# Side-chain requirements of a minibinder for a NifU C-terminal domain-containing protein

The target is the NIF system FeS cluster assembly NifU C-terminal domain-containing protein from Desulfurococcaceae.

Target sequence: MALNLKELVSKAVEIYNSRRAPEAVAEVIEVKEDEVVVKFSGSFCMWCGVYDWVEDFKYVLEEVGVKSDLKEYIEPEDPQTTVRYGVFKIQSLY

Starting minibinder sequence: DEEERRYILRRMLNALMRMSIINGGVSEDDIRNFVKALIKKFGKKMVLRMVRRFYFRLKFGDDSVLMKQNPKIRKQYLKLLRKLLKAVKEYKQ

Backbone model:
């Protein structure tokens, strides 16, 4: 599971970035057995709906065969930051 | 794709909110027509969930950089989002 997960998450990042960069750029921070931490950077932080830009990665993961839930949404303390983090709990691989 | 549909919906909602500021408001008729168009395109369930999330995130989370810097605009957006939410909840096809 973990070996295939890292490859699938990398593919999801490529897909997400092909669609949304430079407005939102995703970067994998950590891949654990049942959890993936992803950093999102960009101008998407300036307008409403910032959470949903991060949650959208859940659906891109589903496109590559990874079922997940956005377990934690992290906003850095600096109020001017244009970065958000998503912690995705991995439920299954298709 | 679900991600693409959610992206387009967010862009349409943000566009309406910005136009509301530029034009000094949005009429009740415009709100109803906008909601009708959104529901026809995305379905009531998705629209309700997204509008609800925009409202509660802005009210309690305020994770948008521009809204943190502009409390008057934030208040105006909250007022519009309440009206949109009511219109979506009450919509009958």
């Amino acid at each position: 599971m973990a070996l295939n997960l890292k490859e699938l998450v990398s593919k999801a990042v490529e897909i997400y970035n092909s669609r949304r960069a430079p407005e939102a750029v995703a970067e994998v921070i950590e891949v654990k057995e049942d959890e993936v931490v992803v950093k999102f950077s960009g101008s998407f932080c300036m307008w409403c709906g910032v959470y949903d830009w991060v949650e959208d990665f859940k659906y891109v993961l589903e496109e590559v065969g990874v079922k997940s839930d956005l377990k934690e949404y992290i906003e850095p303390e600096d109020p001017q930051t244009t970065v958000r983090y998503g912690v995705f709990k991995i439920q299954s691989l298709y | 794709d679900e991600e693409e549909r959610r992206y387009i919906l967010r862009r349409m909602l943000n566009a309406l909110m910005r136009m509301s500021i530029i034009n000094g408001g949005v009429s009740e008729d415009d709100i109803r027509n906008f909601v009708k168009a959104l529901i026809k395109k995305f379905g009531k369930k998705m629209v309700l969930r997204m509008v609800r999330r925009f409202y509660f995130r802005l009210k309690f989370g305020d994770d948008s950089v521009l809204m943190k810097q502009n409390p008057k605009i934030r208040k105006q957006y909250l007022k519009l989002l309440r009206k949109l939410l009511k219109a979506v909840k009450e919509y009958k096809q």

All structures and binding outcomes described here are computed rather than measured.

## The first helix and the target's charged face

Here E to A at position 3 and M to L at position 17 of the binder are examined. Predicted binding is enhanced, and this mutant becomes the baseline. E3 forms salt bridges with target R19 and R20 but crowds the like-charged D56. A3 still rests against target D56, so relief of repulsion may outweigh the lost bridges. L17, like M17, contacts target C48, and neither substitution can be credited alone.

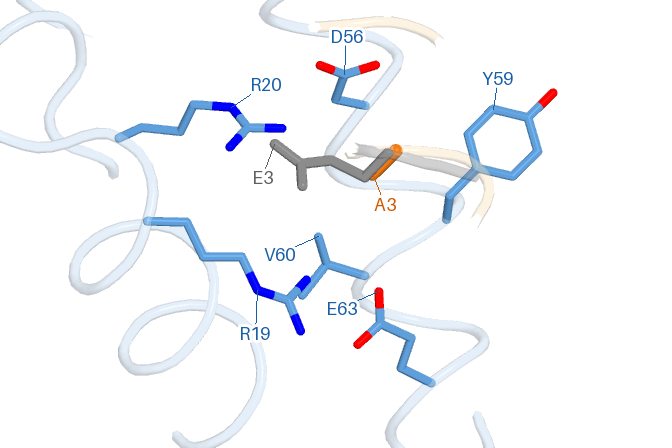
E to A at position 3 near target R19, R20 and D56, with the old side chain gray, the new one orange and target residues blue. In every panel, a dashed line is a polar contact in that particular model; the text follows the consensus of the predictions, so the two can differ.

With I to E at position 22 and Q to L at position 69 in place, the binder roughly matches the baseline in predicted binding, and neither is kept. Position 22 makes no lasting contact, and position 69 only grazes target Q80 in either form.

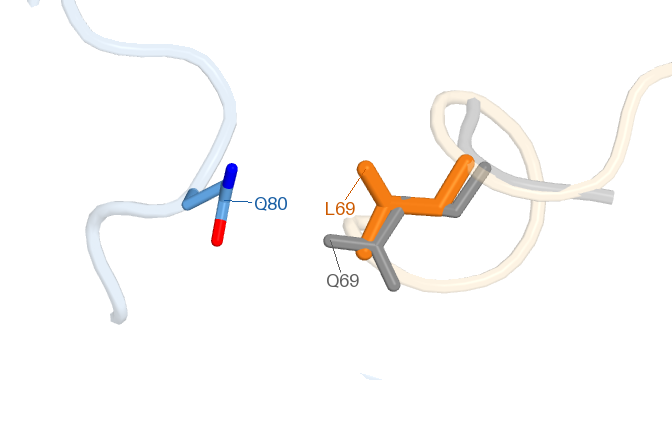
Q to L at position 69 beside target Q80.

For the mutant with R to M at position 10 and R to K at position 18, predicted affinity declines steeply. R10 lies against target G49, D52 and W53 and pairs with D56, while R18 rests on target W47. The mutant cannot be placed reliably, but methionine's lack of charge is a plausible cause.

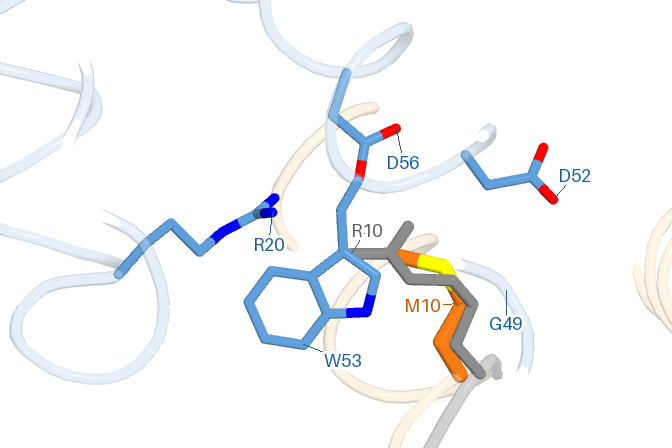
R to M at position 10 near target D52, W53 and D56.

Here D to W at position 1 and F to P at position 54 are examined. Predicted binding is greatly diminished. W1 trades a salt bridge with target R19 for simple contact. F54 covers target C48 and G49, whereas P54 reaches only C48, and binder R6, M50 and R53 lose their packing against target D52. Proline may distort the third helix as well as removing the ring.

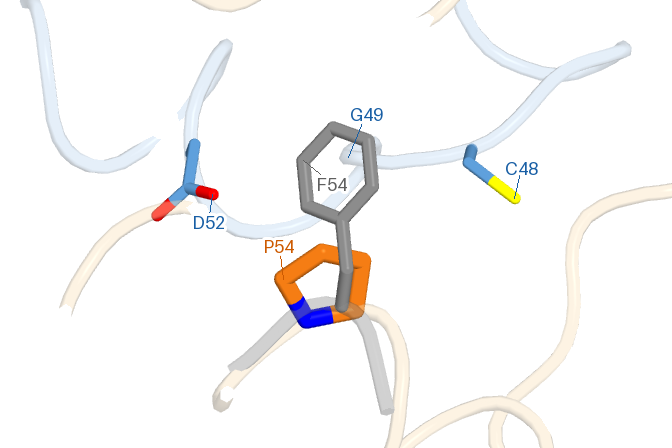
F to P at position 54 near target C48, G49 and D52.

With E to D at position 2 and R to E at position 11 in place, the binder is predicted to fall far below the baseline. D2 still touches target Y59, but E11 loses the salt bridge to target E23 and only brushes W53. Reversing a charge near an acidic partner seems the likelier cause.

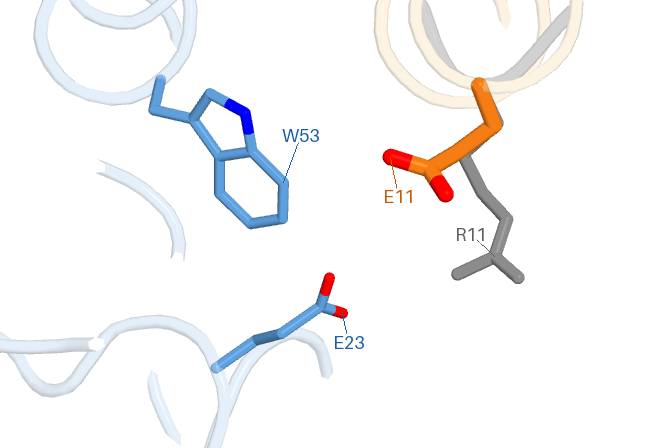
R to E at position 11 near target E23 and W53.

## The surface around target C48 and D52

For the mutant with R to Y at position 53 and F to I at position 54, predicted affinity drops sharply. No dependable complex emerges. Tyrosine cannot reproduce the salt bridges from R53 to target D52 and E55, and isoleucine may cover target C48 and G49 less well than a flat ring.

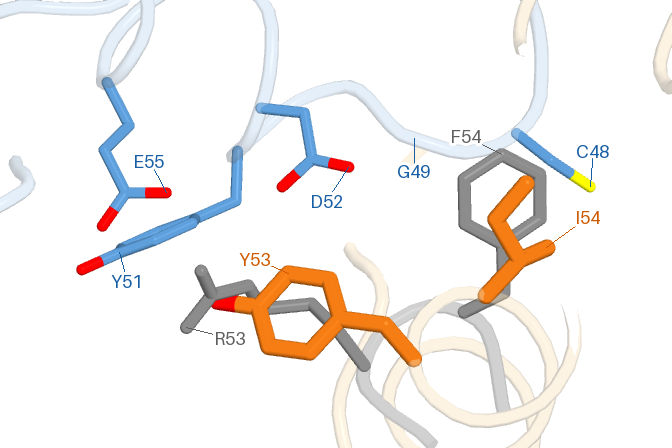
R to Y at position 53 and F to I at position 54 near target C48, G49, D52 and E55.

Here R to F at position 10 and F to Q at position 54 are examined. Predicted binding is severely diminished, and the binder's placement is uncertain. Either removing the charge facing target D56 or putting a polar amide over target C48 and G49 could be responsible.

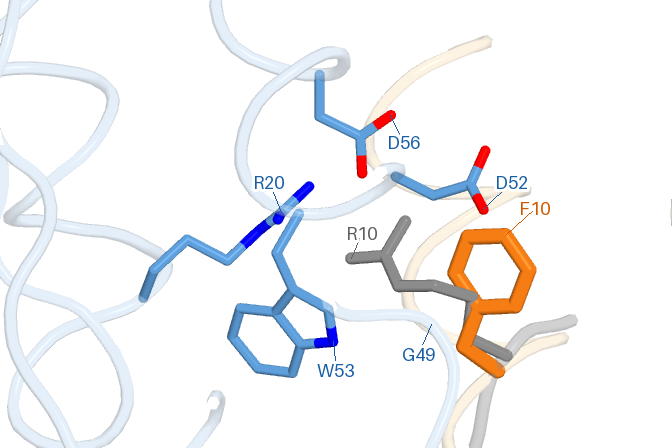
R to F at position 10 near target D52, W53 and D56.

With L to I at position 58 and D to K at position 63 in place, the binder is expected to underperform the baseline badly. It finds no reliable position. L58 only skims target C48, while D63 forms a backbone hydrogen bond to target R84, near which a long, positive lysine may be poorly accommodated.

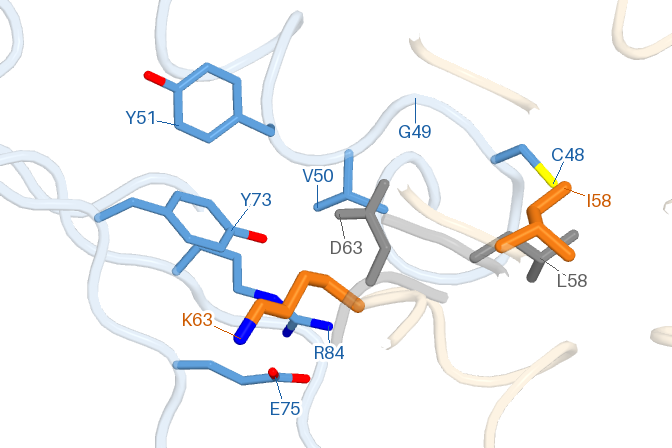
L to I at position 58 and D to K at position 63 near target C48, Y73 and R84.

## The first helix from target Y59 to W53

For the mutant with E to M at position 2 and I to V at position 21, predicted affinity improves, and both substitutions join the baseline. M2 lies against target Y59 as E2 does, and shedding an acid near the target's acidic helix may help. Position 21 makes no persistent contact, although an indirect contribution cannot be excluded.

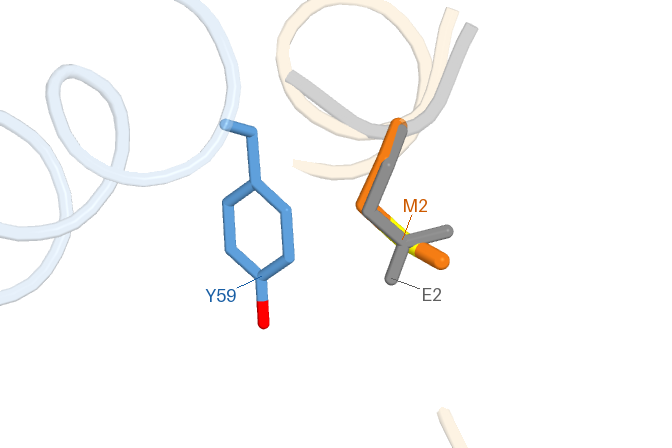
E to M at position 2 beside target Y59.

Here M to K at position 2 and K to S at position 92 are examined. Predicted binding is essentially unaffected, so the baseline stands. K2 keeps the contact with target Y59, suggesting that a long, nonacidic side chain suffices. Position 92 stays clear of the target.

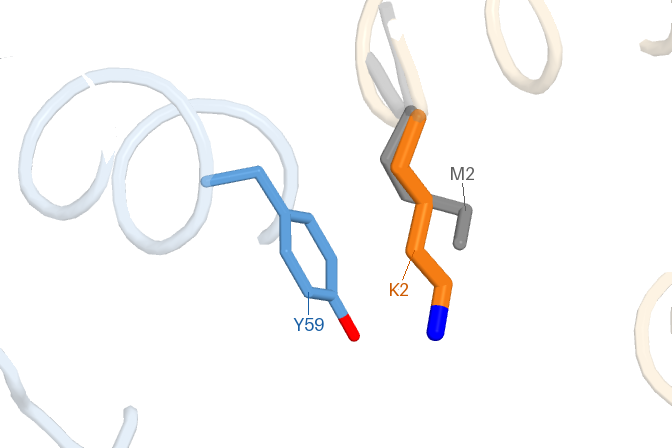
M to K at position 2 beside target Y59.

With A to S at position 3 and R to K at position 10 in place, the binder is predicted to trail the baseline by a wide margin. No trustworthy arrangement is found. Lysine retains the charge, so arginine's flat guanidinium group may be needed to engage target W53 and D56 together. Serine, which replaces the alanine touching target D56, could also contribute.

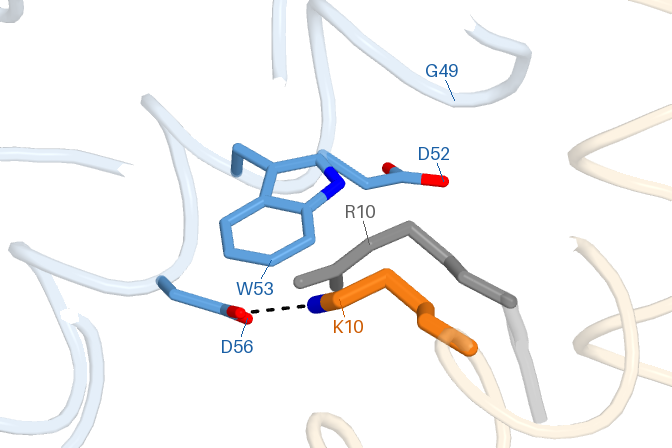
R to K at position 10 near target D52, W53 and D56.

## The aromatic residues and loop around target W47 and C48

For the mutant with F to H at position 54 and L to F at position 81, predicted affinity declines markedly. H54 leaves target C48 and G49 for D52, while the previously uninvolved position 81 now reaches target C48. That new contact apparently does not compensate, consistent with a preference for a nonpolar ring at position 54.

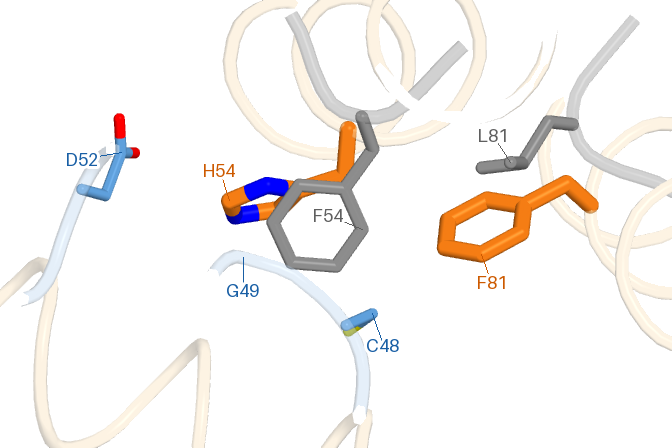
F to H at position 54 and L to F at position 81 near target C48, G49 and D52.

Here S to D at position 64 and L to A at position 66 are examined. Predicted binding is strongly diminished. The hydrogen bond from position 64 shifts from the backbone of target M46 to that of C48. A66 keeps target M46 but loses W47, and binder V65 no longer rests against target C45. Both substitutions may loosen the fit around this target segment.

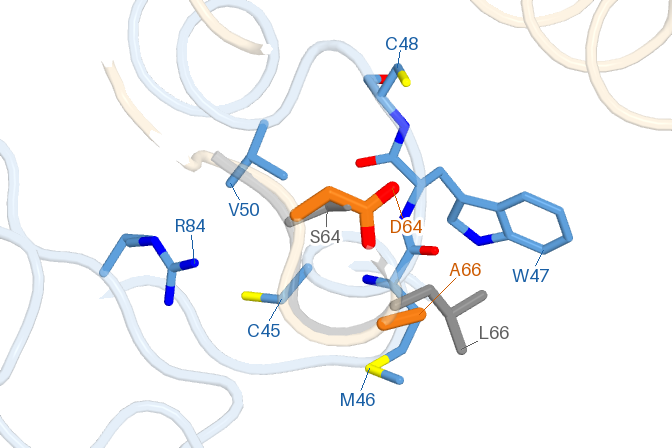
S to D at position 64 and L to A at position 66 near target M46, W47 and C48.

With M to L at position 2 and D to E at position 63 in place, the binder underperforms the baseline in predicted binding. L2 preserves contact with target Y59. In this baseline, D63 hydrogen-bonds to target Y73 and the V50 backbone. The longer E63 reaches the backbone of target G49 and V50 but loses Y73, suggesting that length matters as well as charge.

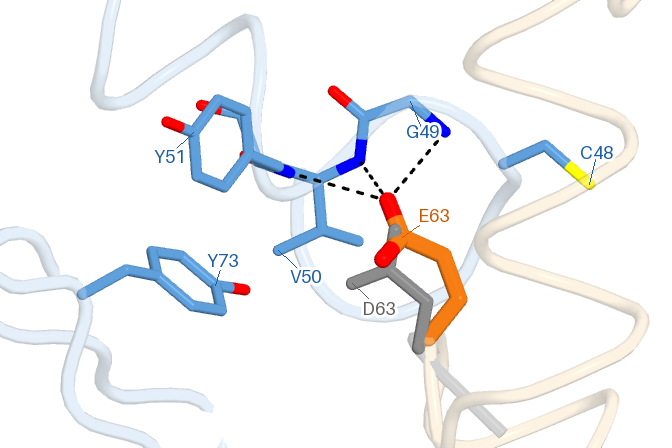
D to E at position 63 near target G49, V50 and Y73.

For the mutant with D to F at position 62 and Y to W at position 77, predicted affinity falls substantially. Position 62 remains marginal, grazing target E75 and now Y73. W77 keeps the contact with target C48 and adds W47. These contacts do not explain the decline.

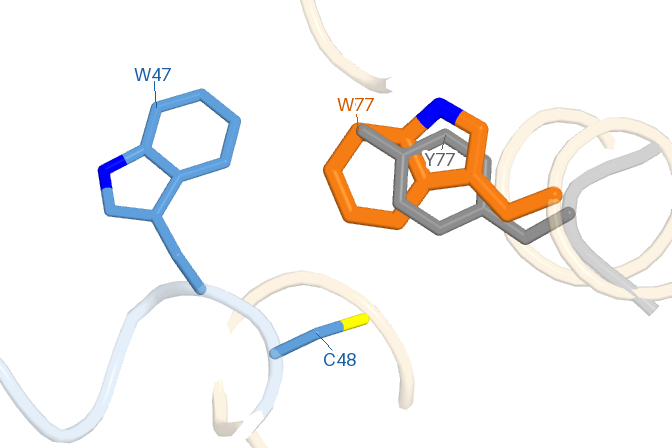
Y to W at position 77 near target W47 and C48.

## The target's acidic helix and neighboring tyrosines

Here R to P at position 6 and Y to I at position 77 are examined. Predicted binding is diminished. R6 forms salt bridges with target D52, E55 and D56 and lies against Y59, whereas P6 holds no stable contact. Binder R10 also slips off target G49 and W53, and I77 scarcely reaches target C48. Lost charge pairing probably contributes.

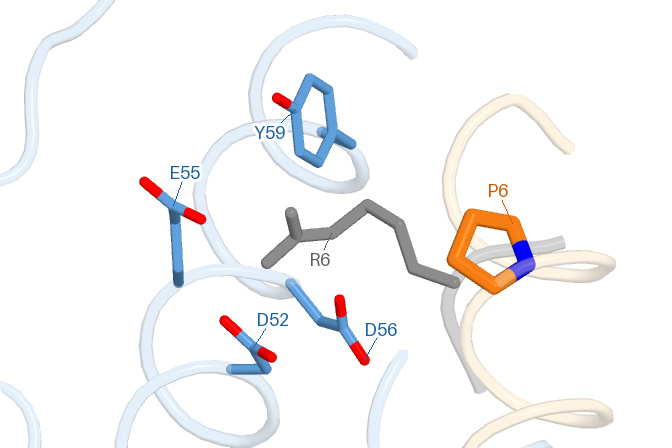
R to P at position 6 near target D52, E55, D56 and Y59.

With R to H at both positions 6 and 49 in place, the binder is predicted to fare much worse than the baseline. H6 retains only target Y59, and H49 loses the salt bridge to target E55. Histidine, shorter and mostly neutral, seems a poor partner for this acidic cluster.

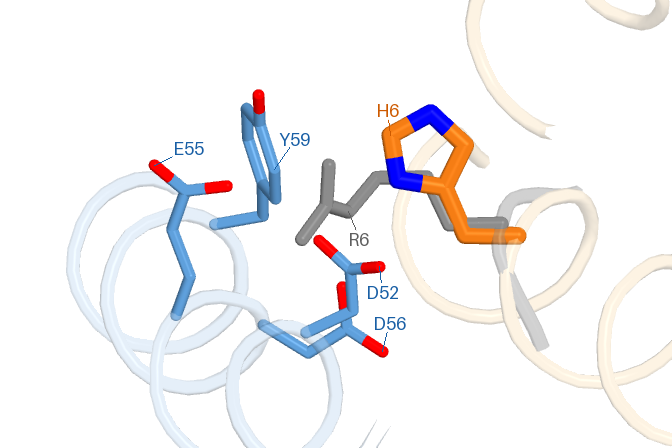
R to H at position 6 near target D52, E55, D56 and Y59.

For the mutant with R to Y at position 6 and D to Y at position 63, predicted affinity declines drastically. The complex cannot be modelled with confidence. Y6 lacks the charge to pair with the target's acids, and Y63 may be too bulky for the site between target V50 and Y73.

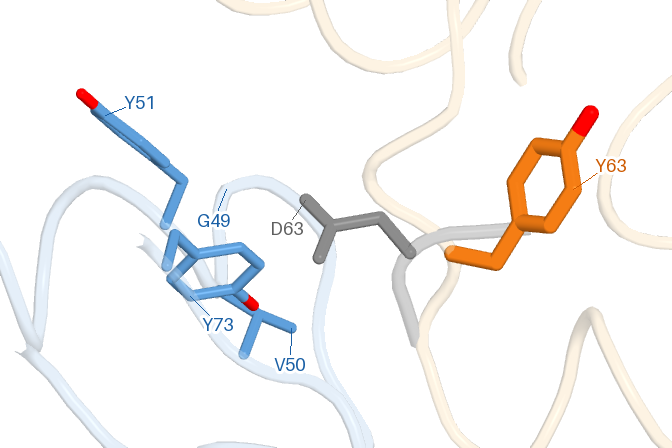
D to Y at position 63 near target V50 and Y73.

Here R to I at position 57 and D to K at position 62 are examined. Predicted binding is heavily diminished. R57 spans target Y51 and Y73, but the shorter I57 reaches only Y51. K62, like D62, hardly meets target E75. Since both mutants at position 62 fare poorly, the aspartate might instead support the binder's own loop.

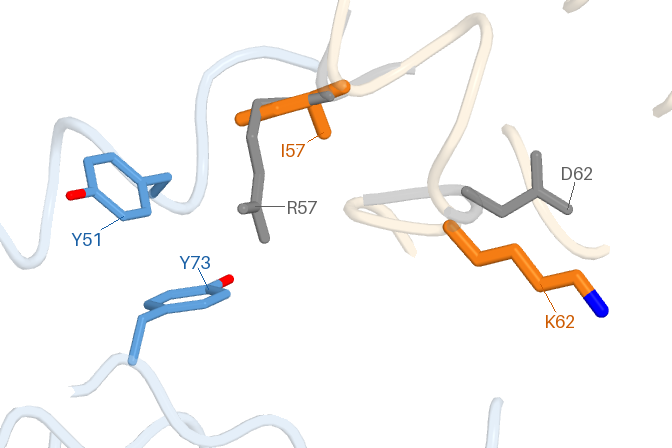
R to I at position 57 and D to K at position 62 near target Y51 and Y73.

## The interface as a whole

The best design carries E to M at position 2, E to A at position 3, M to L at position 17 and I to V at position 21. Its interface is modelled confidently, and it is predicted to bind far better than the starting design.

Final sequence: DMAERRYILRRMLNALLRMSVINGGVSEDDIRNFVKALIKKFGKKMVLRMVRRFYFRLKFGDDSVLMKQNPKIRKQYLKLLRKLLKAVKEYKQ

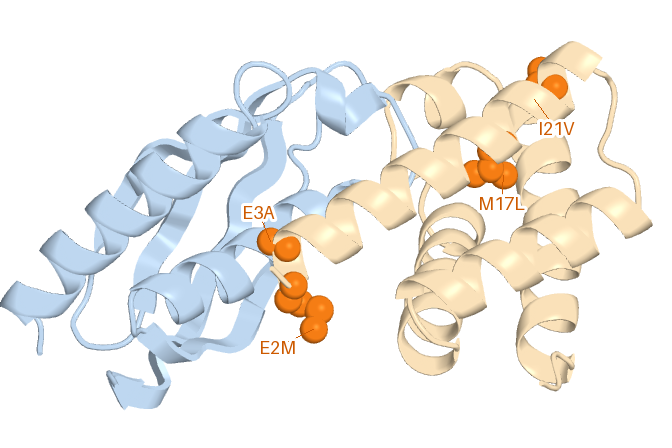
The final complex, with the target pale blue, the binder pale orange and side chains that differ from the start as orange spheres.

Because every mutant pairs substitutions, preferences at single positions are inferences. The predictions favor arginine at binder positions 6, 10, 49 and 53, facing the acidic cluster of target D52, E55 and D56; even lysine appears inadequate at position 10. Nearby, they favor a small, neutral residue at position 3 and a long, nonacidic one at position 2, against target Y59.

Around target M46 to G49, the predictions favor nonpolar cover from binder F54, L17, L66 and Y77, with S64 hydrogen-bonding to the target backbone. Binder D63 supplies a short acid between target V50 and Y73, and R57 the reach to span target Y51 and Y73. The predictions argue against acids at binder positions 2, 3 and 11, proline in the contacting helices, longer side chains at position 63, and replacing F54 or D62.